# Editing a nanobody against a Paenibacillus DUF3553 protein

The target is a DUF3553 domain-containing protein from Paenibacillus.

Target sequence: MNKQVKLIDANKVIEDIERRMHELLQDREADYDRFPVINALENFVGRLKSDMYAPDPITLPPLKPGDKVRHKDHEQWGIGKVLELSKSKKSAECRFEYTTTGTLGTFRRFEQAFYRLDKLELVEDKEDE

Starting nanobody, numbered sequentially rather than by an antibody scheme: QVQLQESGGGLVQAGGSLRLSCVASGRTPSDHFHVWFRQAPGKERKFVAAIIPGRIFYAESVKGRFTISRDNAKNTVHLQMNSLKPEDTAVYYCHSWDRRTGASYWGKGTQVTVSS

Predicted structure:
Amino acid sequence: MNKQVKLIDANKVIEDIERRMHELLQDREADYDRFPVINALENFVGRLKSDMYAPDPITLPPLKPGDKVRHKDHEQWGIGKVLELSKSKKSAECRFEYTTTGTLGTFRRFEQAFYRLDKLELVEDKEDE
Amino acid sequence: QVQLQESGGGLVQAGGSLRLSCVASGRTPSDHFHVWFRQAPGKERKFVAAIIPGRIFYAESVKGRFTISRDNAKNTVHLQMNSLKPEDTAVYYCHSWDRRTGASYWGKGTQVTVSS
């Protein structure tokens, strides 16, 4: 059973709400205090700008062995390679090989473990495409 | 309890400038809504400019000429009025609205008169 998602541009919604707030400020015939309404609209704009309505993470195609990835929290590791997925498919074993350079010279290092998929970023084969 | 006092009004020639200030006697947190209204003789009170958290609004008739600002350290809201016109002549009122309690506070107004 499909459930369609309707995508909307939050910035356009915010602009429409701001226009309504402006109209309420100018309304001379309101029988009731306009400021509670303006306040509610401003609170809603705050929620639209927050992560409260962020879509669920788009499910990426499952990573597969051989895919190139970066770790979002460890930029210094550079590009690594997926070795396998965990049984639950919530993590992938990846190997990162990189070098560090300091006052004592250049050293090769590696990190290999299971990392959460939401911490990995698929790397495209060609950057100029 | 908050009491508001406007100042900076007066007589000015067309094309001139005035700076209005609204000083609150009690604390008005930065999240209050602050609005300037004006009322010309025989007319209804009209919106001029508002500053609320993260937003500033201007009436179309003053946009580009007036600037609202807030000095939190001095508990003061300002209205810088440039390129004044005779139709800007009015009593200008400061308004503060408390988001937490819904309370409204008004100043007594300051007269602005723009001569041609």
């Amino acid at each position: 059973m499909n459930k369609q998602v309707k995508l909307i541009d939050a910035n356009k919604v915010i602009e429409d709400i701001e226009r309504r707030m402006h109209e309420l400020l100018q309304d001379r015939e309101a029988d009731y205090d306009r400021f509670p309404v303006i306040n509610a609209l401003e609170n809603f704009v705050g929620r639209l700008k927050s992560d409260m309505y962020a879509p669920d993470p788009i499910t990426l195609p499952p990573l597969k062995p051989g895919d190139k990835v970066r770790h979002k929290d460890h930029e210094q590791w550079g590009i690594g390679k997926v070795l396998e997925l965990s049984k639950s498919k919530k993590s992938a074993e990846c190997r990162f090989e990189y070098t560090t350079t300091g006052t004592l010279g250049t050293f090769r290092r590696f990190e290999q473990a299971f990392y959460r998929l939401d911490k990995l970023e698929l790397v495209e084969d060609k950057e100029d495409e | 309890q908050v009491q508001l006092q406007e100042s900076g009004g007066g007589l000015v020639q067309a094309g001139g400038s005035l700076r209005l200030s609204c000083v609150a006697s009690g604390r008005t947190p930065s999240d209050h809504f602050h609005v300037w209204f004006r009322q010309a003789p025989g007319k209804e009170r009209k919106f001029v400019a508002a500053i609320i958290p993260g937003r500033i609004f201007y009436a179309e008739s003053v946009k580009g000429r007036f600037t609202i600002s807030r000095d939190n350290a001095k508990n003061t809201v300002h209205l810088q009025m440039n390129s004044l016109k005779p139709e800007d002549t009015a009593v200008y009122y400061c308004h503060s609205w408390d988001r937490r309690t819904g309370a409204s506070y008004w100043g007594k107004g300051t007269q602005v008169t723009v001569s041609s």

All structures and binding effects described here are inferred by computation, not observed in experiments.

## Trial 1: S104M

S104, in the binder's CDR3, only grazes target D33. With methionine there, predicted affinity is lower, and the edit is dropped. M104 also just brushes D33, so the contacts do not explain the loss.

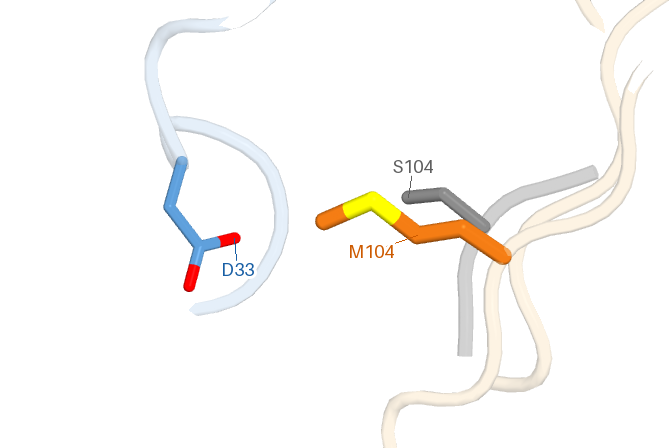
S104M beside target D33, with the old side chain gray, the new one orange and the target blue. The close-ups each come from a single predicted structure, whose polar contacts are dashed; the text counts only contacts that most of the models share.

## Trial 2: F33S + A50T + G102W

Binder F33 in CDR1 rests on target I38 and N39, A50 in CDR2 meets target L25, and G102 in CDR3 has no stable contact. The variant badly underperforms the starting design in silico, and no reliable pose emerges. Losing the F33 ring may remove useful nonpolar packing, though either other edit could contribute.

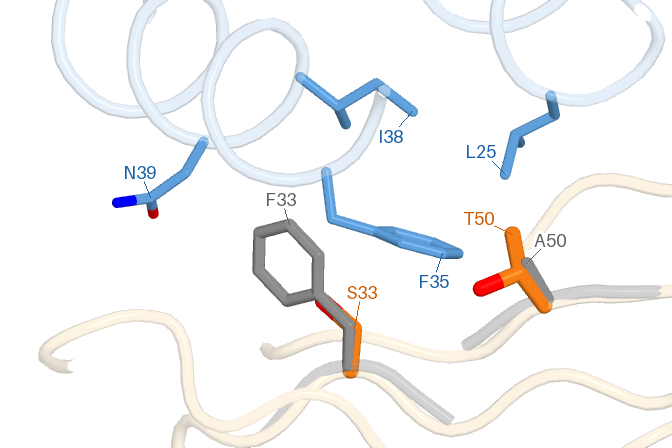
F33S + A50T overlaid on the earlier pose, with target L25, F35, I38 and N39.

## Trial 3: F33L + F57E + R99K

Binder F33 touches target I38 and N39, F57 in CDR2 covers target M21, H22 and L25, and R99 in CDR3 hydrogen-bonds to target N39 and N43. These edits are predicted to diminish binding, so the starting design stays. The variant's placement is uncertain. A charged glutamate facing methionine and leucine is one plausible cost.

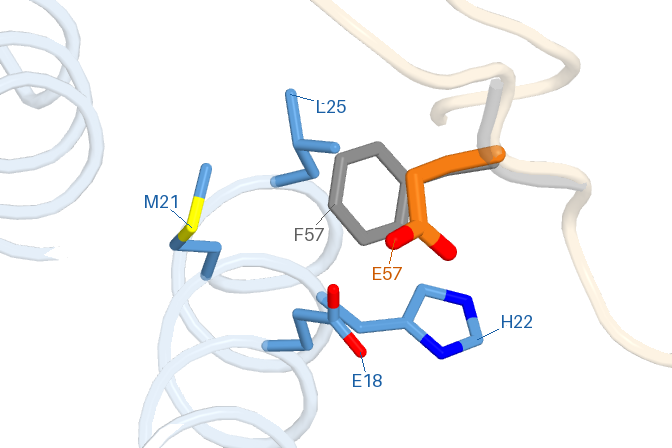
F57E superimposed on the earlier pose, near target E18, M21, H22 and L25.

## Trial 4: F33Y + V35I + R55P + F57W

Alongside the F33 and F57 rings, this trial changes binder V35 in CDR1, which touches target F35, and R55 in CDR2. R55 forms salt bridges with target E18 and E42 and lies against M21 and V45, close to the like-charged K49. Predicted affinity is far lower than at the start, with no dependable pose. Larger side chains may crowd the interface, or proline may distort CDR2.

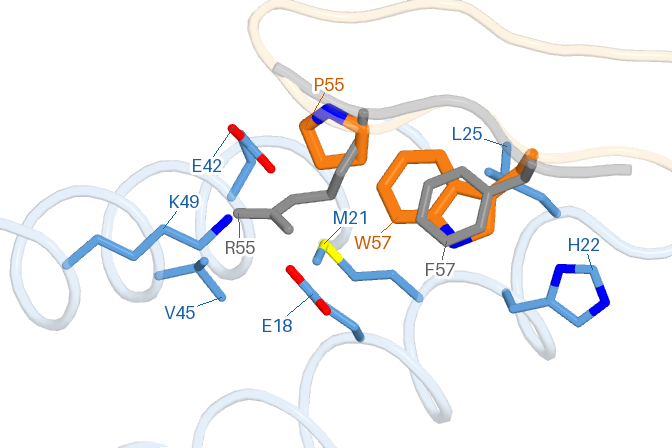
F57W + R55P with target E18, M21, H22, L25, E42, V45 and K49.

## Trial 5: G54E

G54, in the binder's CDR2, makes no lasting target contact. With glutamate, the modelled interface improves, and this becomes the best design so far. E54 has no steady partner in this model either, but binder I52 now meets target L25 and I38, and binder P53 meets target E42. Replacing a flexible glycine may help the loop settle against the target.

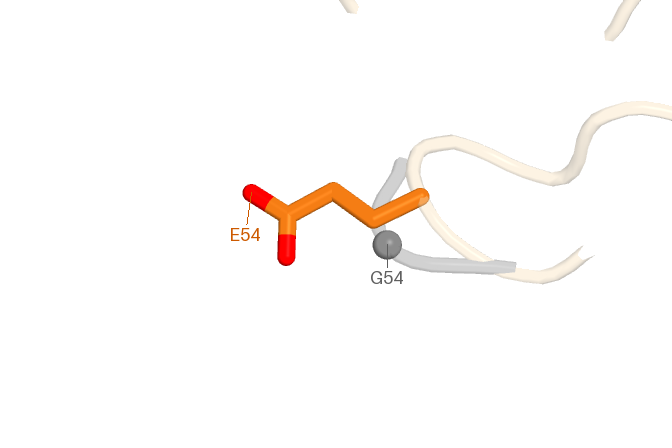
G54E, with no target residue near enough to draw.

## Trial 6: F33E + R55K + F57W

Binder F33 lies on target I38 and N39, R55 pairs with target E18 and E42, and F57 spans target E18, M21, H22 and L25. The variant is expected to be a much weaker binder than the G54E design and cannot be placed reliably. Lysine keeps the charge at 55, so suspicion falls more on the acid at 33 or the bulk at 57, though neither is isolated.

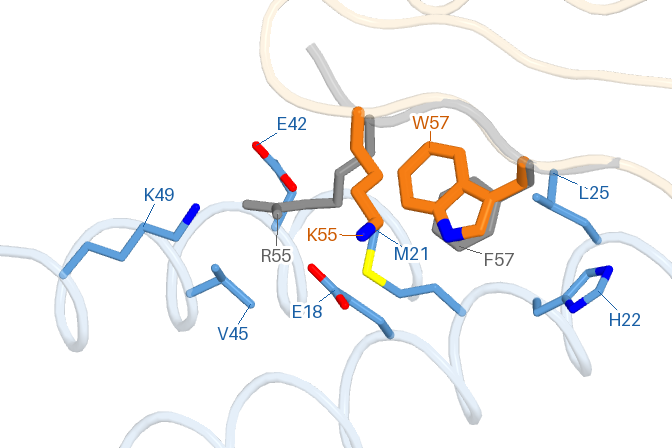
R55K + F57W overlaid on the earlier pose, with target residues including E18, H22, L25 and E42.

## Trial 7: H34N + R55T + W97Y + S104N

Binder H34 in CDR1 and S104 lack steady contacts. R55 bridges target E18 and E42 near K49, while W97 in CDR3 lies against target F35, P36 and N39. The combination outperforms the best design so far in silico, and all four edits are carried forward with G54E.

T55 hydrogen-bonds to target E18, Y97 keeps the tryptophan's packing partners, N104 hydrogen-bonds to target D33, and N34 finds no stable partner. Binder F33 and R99 also reach target E42, and framework F37 reaches target F35. The new contacts, with less repulsion from target K49, may outweigh the lost salt bridges, but no single edit can be credited.

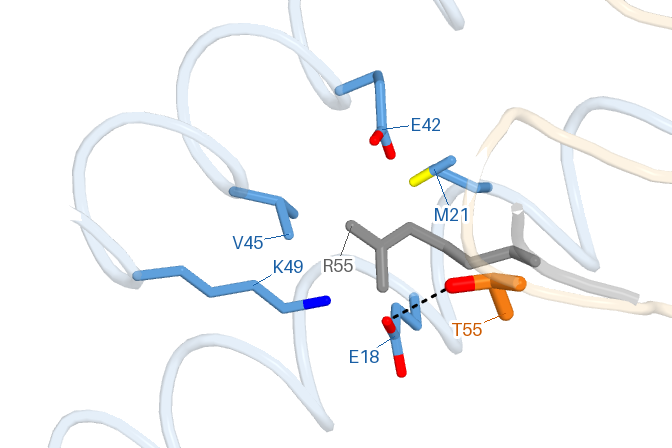
R55T among target E18, M21, E42, V45 and K49.

## Trial 8: I52K + P53R + A59N

In the binder's CDR2, I52 contacts target L25 and I38, P53 contacts target E42, and A59 skims target H22. The modelled interface deteriorates sharply, and the edits are discarded. No trustworthy pose remains to inspect, but burying lysine between nonpolar side chains is likely to be costly.

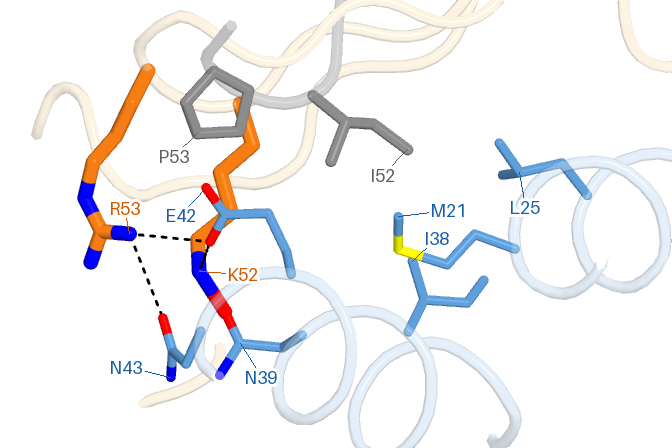
I52K + P53R with target M21, L25, I38, N39, E42 and N43.

## Trial 9: Y58H

Binder Y58 in CDR2 hydrogen-bonds through the backbone to target H22. Predicted affinity is essentially unchanged with histidine, and tyrosine stays. H58 keeps the bond, although binder R99 loses its packing against target E42. A backbone bond probably depends little on the side chain.

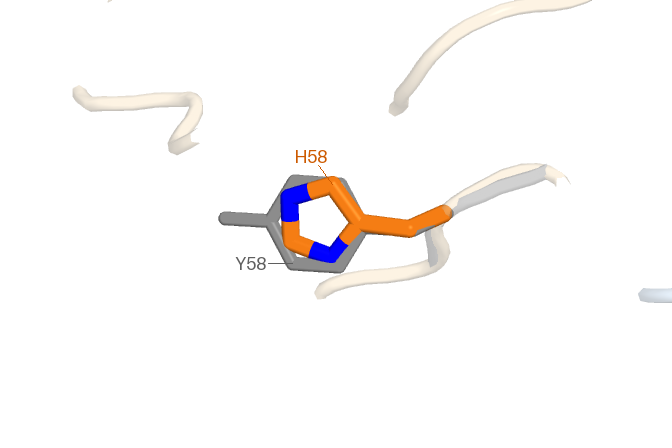
Y58H, with no target residue within drawing distance.

## Trial 10: F57Y + Y58H + Y97L + N104R

Binder F57 and Y58 engage the target helix around H22, Y97 covers target F35, P36 and N39, and N104 bonds to target D33. Together the edits are predicted to diminish binding greatly, and none is kept. The pose is unresolved. Since Y58H alone is neutral, likelier causes are the added hydroxyl at 57, the lost ring at 97 or the long arginine at 104.

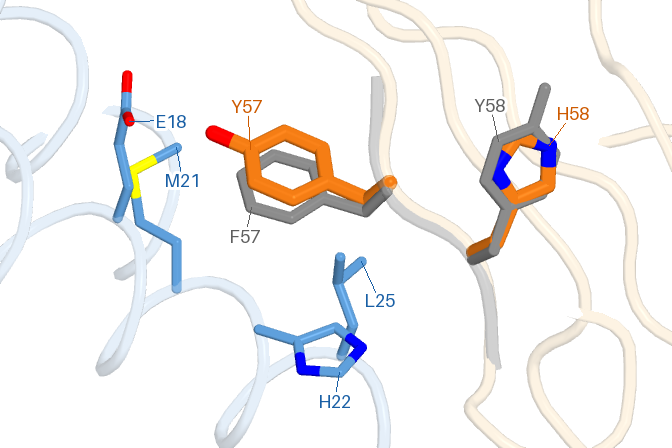
F57Y + Y58H placed on the earlier pose, beside target E18, M21, H22 and L25.

## Trial 11: F33L + A59G + Y97H

Binder F33 touches target I38, N39 and E42, A59 lightly contacts target H22, and Y97 sits on target F35, P36 and N39. This variant underperforms the best design so far by a wide margin in silico and has no convincing pose. Shrinking both aromatics may leave this stretch of the target poorly covered.

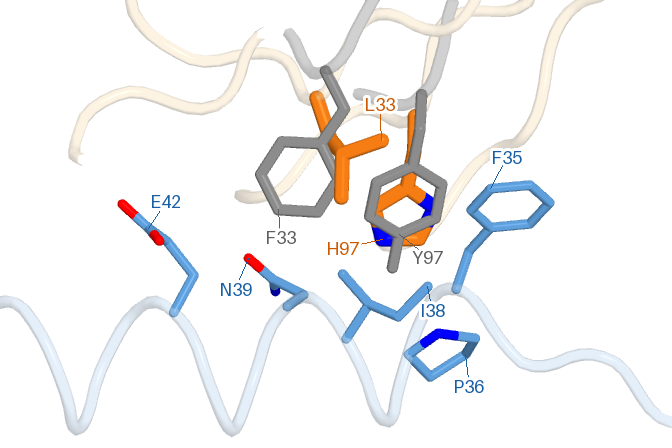
Y97H + F33L with target F35, P36, I38, N39 and E42.

## Trial 12: I52L + E54G + Y97W

Two of these edits restore starting residues. In the best design so far, I52 touches target L25 and I38, E54 now forms a salt bridge with target K49, and Y97 covers target F35, P36 and N39. The variant is expected to be a weaker binder and is set aside.

L52 shifts to target E42, G54 makes a backbone hydrogen bond to it, and binder T55 bonds to it too. W97 retains the packing and adds a hydrogen bond to target D33. However, the K49 bridge disappears, as do the salt bridge from binder R45 to target E29 and the contacts of binder F37 and P53 with target F35 and E42, respectively. The extra hydrogen bonds apparently do not repay these losses.

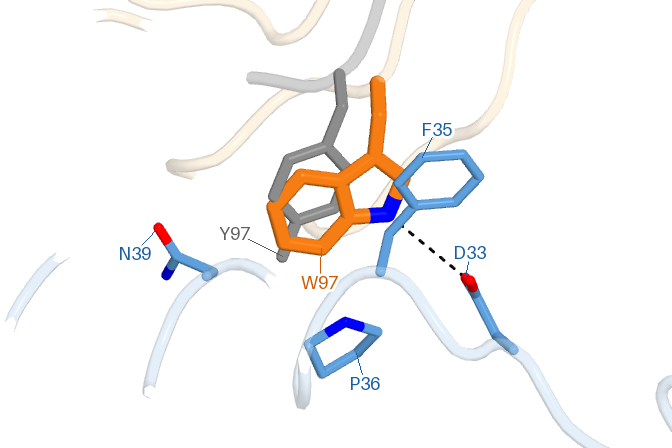
Y97W beside target D33, F35, P36 and N39.

## Trial 13: P29I + P53I + A103V

Binder P53 leans on target E42, while P29 in CDR1 and A103 in CDR3 have no consistent contacts. The edits are predicted to boost binding, and all three join the best design so far. I53 still meets E42, and I29 and V103 gain no steady partners. Binder T55 adds packing against target E18, while I52 loses target L25. The contacts do not clearly explain the gain, which may reflect altered loop shape.

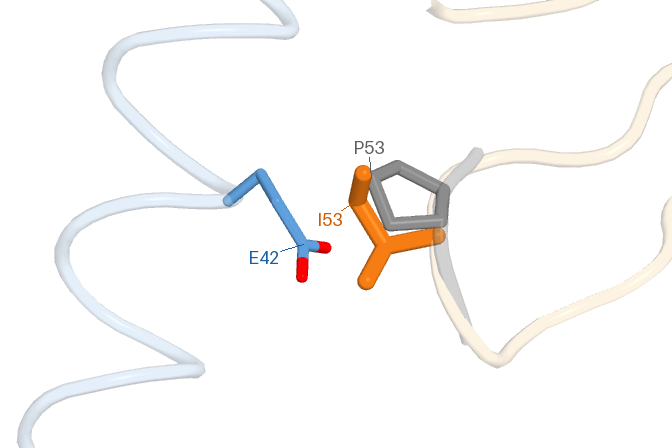
P53I next to target E42.

## Trial 14: F33V + Y58F + R99Y

Binder F33 contacts target I38, N39 and E42, Y58 has its backbone bond to target H22, and R99 hydrogen-bonds to target N39 and N43. Predicted affinity is much lower, and the edits are rejected.

The nanobody adopts a different pose. V33 meets target V37 and L41, and F58 has no stable contact. Y99 lies against target V13, D16, I17 and L41, with a backbone hydrogen bond to R20. The shift suggests that F33, R99 or both help anchor the earlier pose.

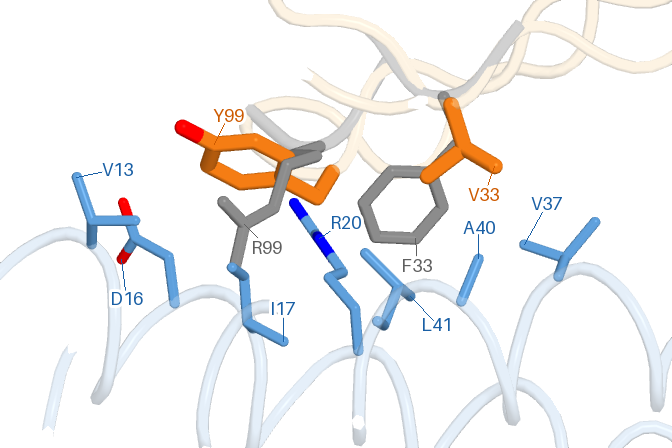
R99Y + F33V with the old binder overlaid on the new pose, near target residues including V13, I17, R20, V37 and L41.

## Trial 15: F57I

Binder F57 stretches across target E18, M21, H22 and L25. With isoleucine, the modelled interface deteriorates severely, so phenylalanine stays. I57 reaches only H22 and L25, and binder F37, F47 and A50 lose contact with target R34, H22 and L25, respectively. This single edit suggests that hydrophobicity is not enough: the flat ring probably spans successive helical turns and helps seat its neighbors.

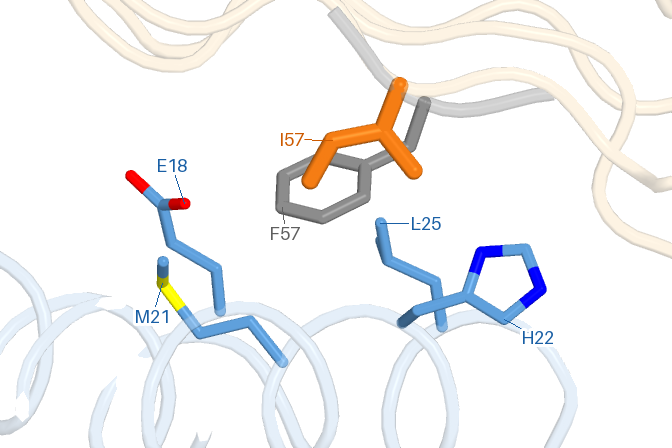
F57I against target E18, M21, H22 and L25.

## Trial 16: Y58F

This edit removes the hydroxyl from binder Y58, which has a backbone hydrogen bond to target H22. The variant performs on a par with the best design so far in silico and is not adopted. F58 preserves the bond, as histidine does, making Y58F an unlikely cause of the loss in trial 14.

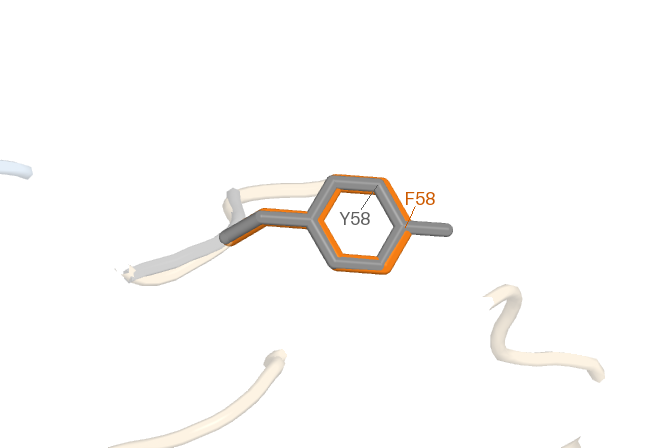
Y58F, with no target residue close enough to show.

## The final design and what the target favors

The best design overall comes from trial 13 and carries P29I + H34N + P53I + G54E + R55T + W97Y + A103V + S104N. It is expected to be a much stronger binder than the starting nanobody, although confidence in its modelled interface is only moderate.

Final sequence: QVQLQESGGGLVQAGGSLRLSCVASGRTISDHFNVWFRQAPGKERKFVAAIIIETIFYAESVKGRFTISRDNAKNTVHLQMNSLKPEDTAVYYCHSYDRRTGVNYWGKGTQVTVSS

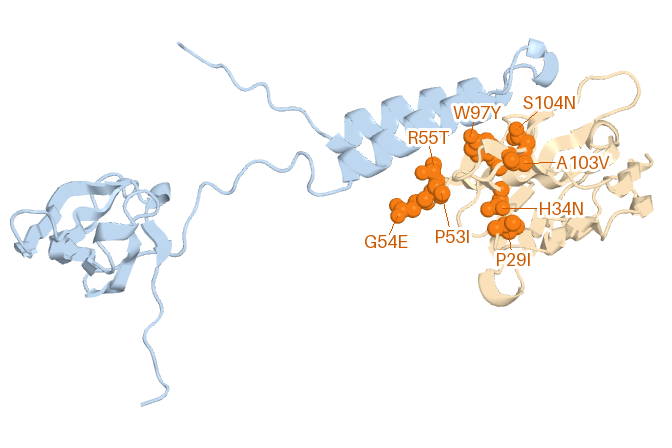
The final complex, with the target pale blue, the binder pale orange and side chains that differ from the start as orange spheres.

The predictions favor aromatic and nonpolar packing across two target helices. The clearest case is phenylalanine at binder 57, over target E18, M21, H22 and L25, supported by binder F47 and A50. Binder F33 and I52 cover target I38 and E42, while binder V35, F37, H95 and a large aromatic at 97 surround target F35.

Around this core, the models favor matched polar partners. Binder E44, R45 and E54 form salt bridges with target R28, E29 and K49, respectively. T55 hydrogen-bonds to target E18, R99 to target N39 and N43, and N104 to target D33. Binder position 58 interacts through the backbone and accepts tyrosine, histidine or phenylalanine.

The predictions argue most directly against isoleucine at 57 and methionine at 104. They also disfavor replacing F33 or R99, shrinking the aromatic at 97, and putting charges at 52 or 57, though that evidence comes only from combined edits.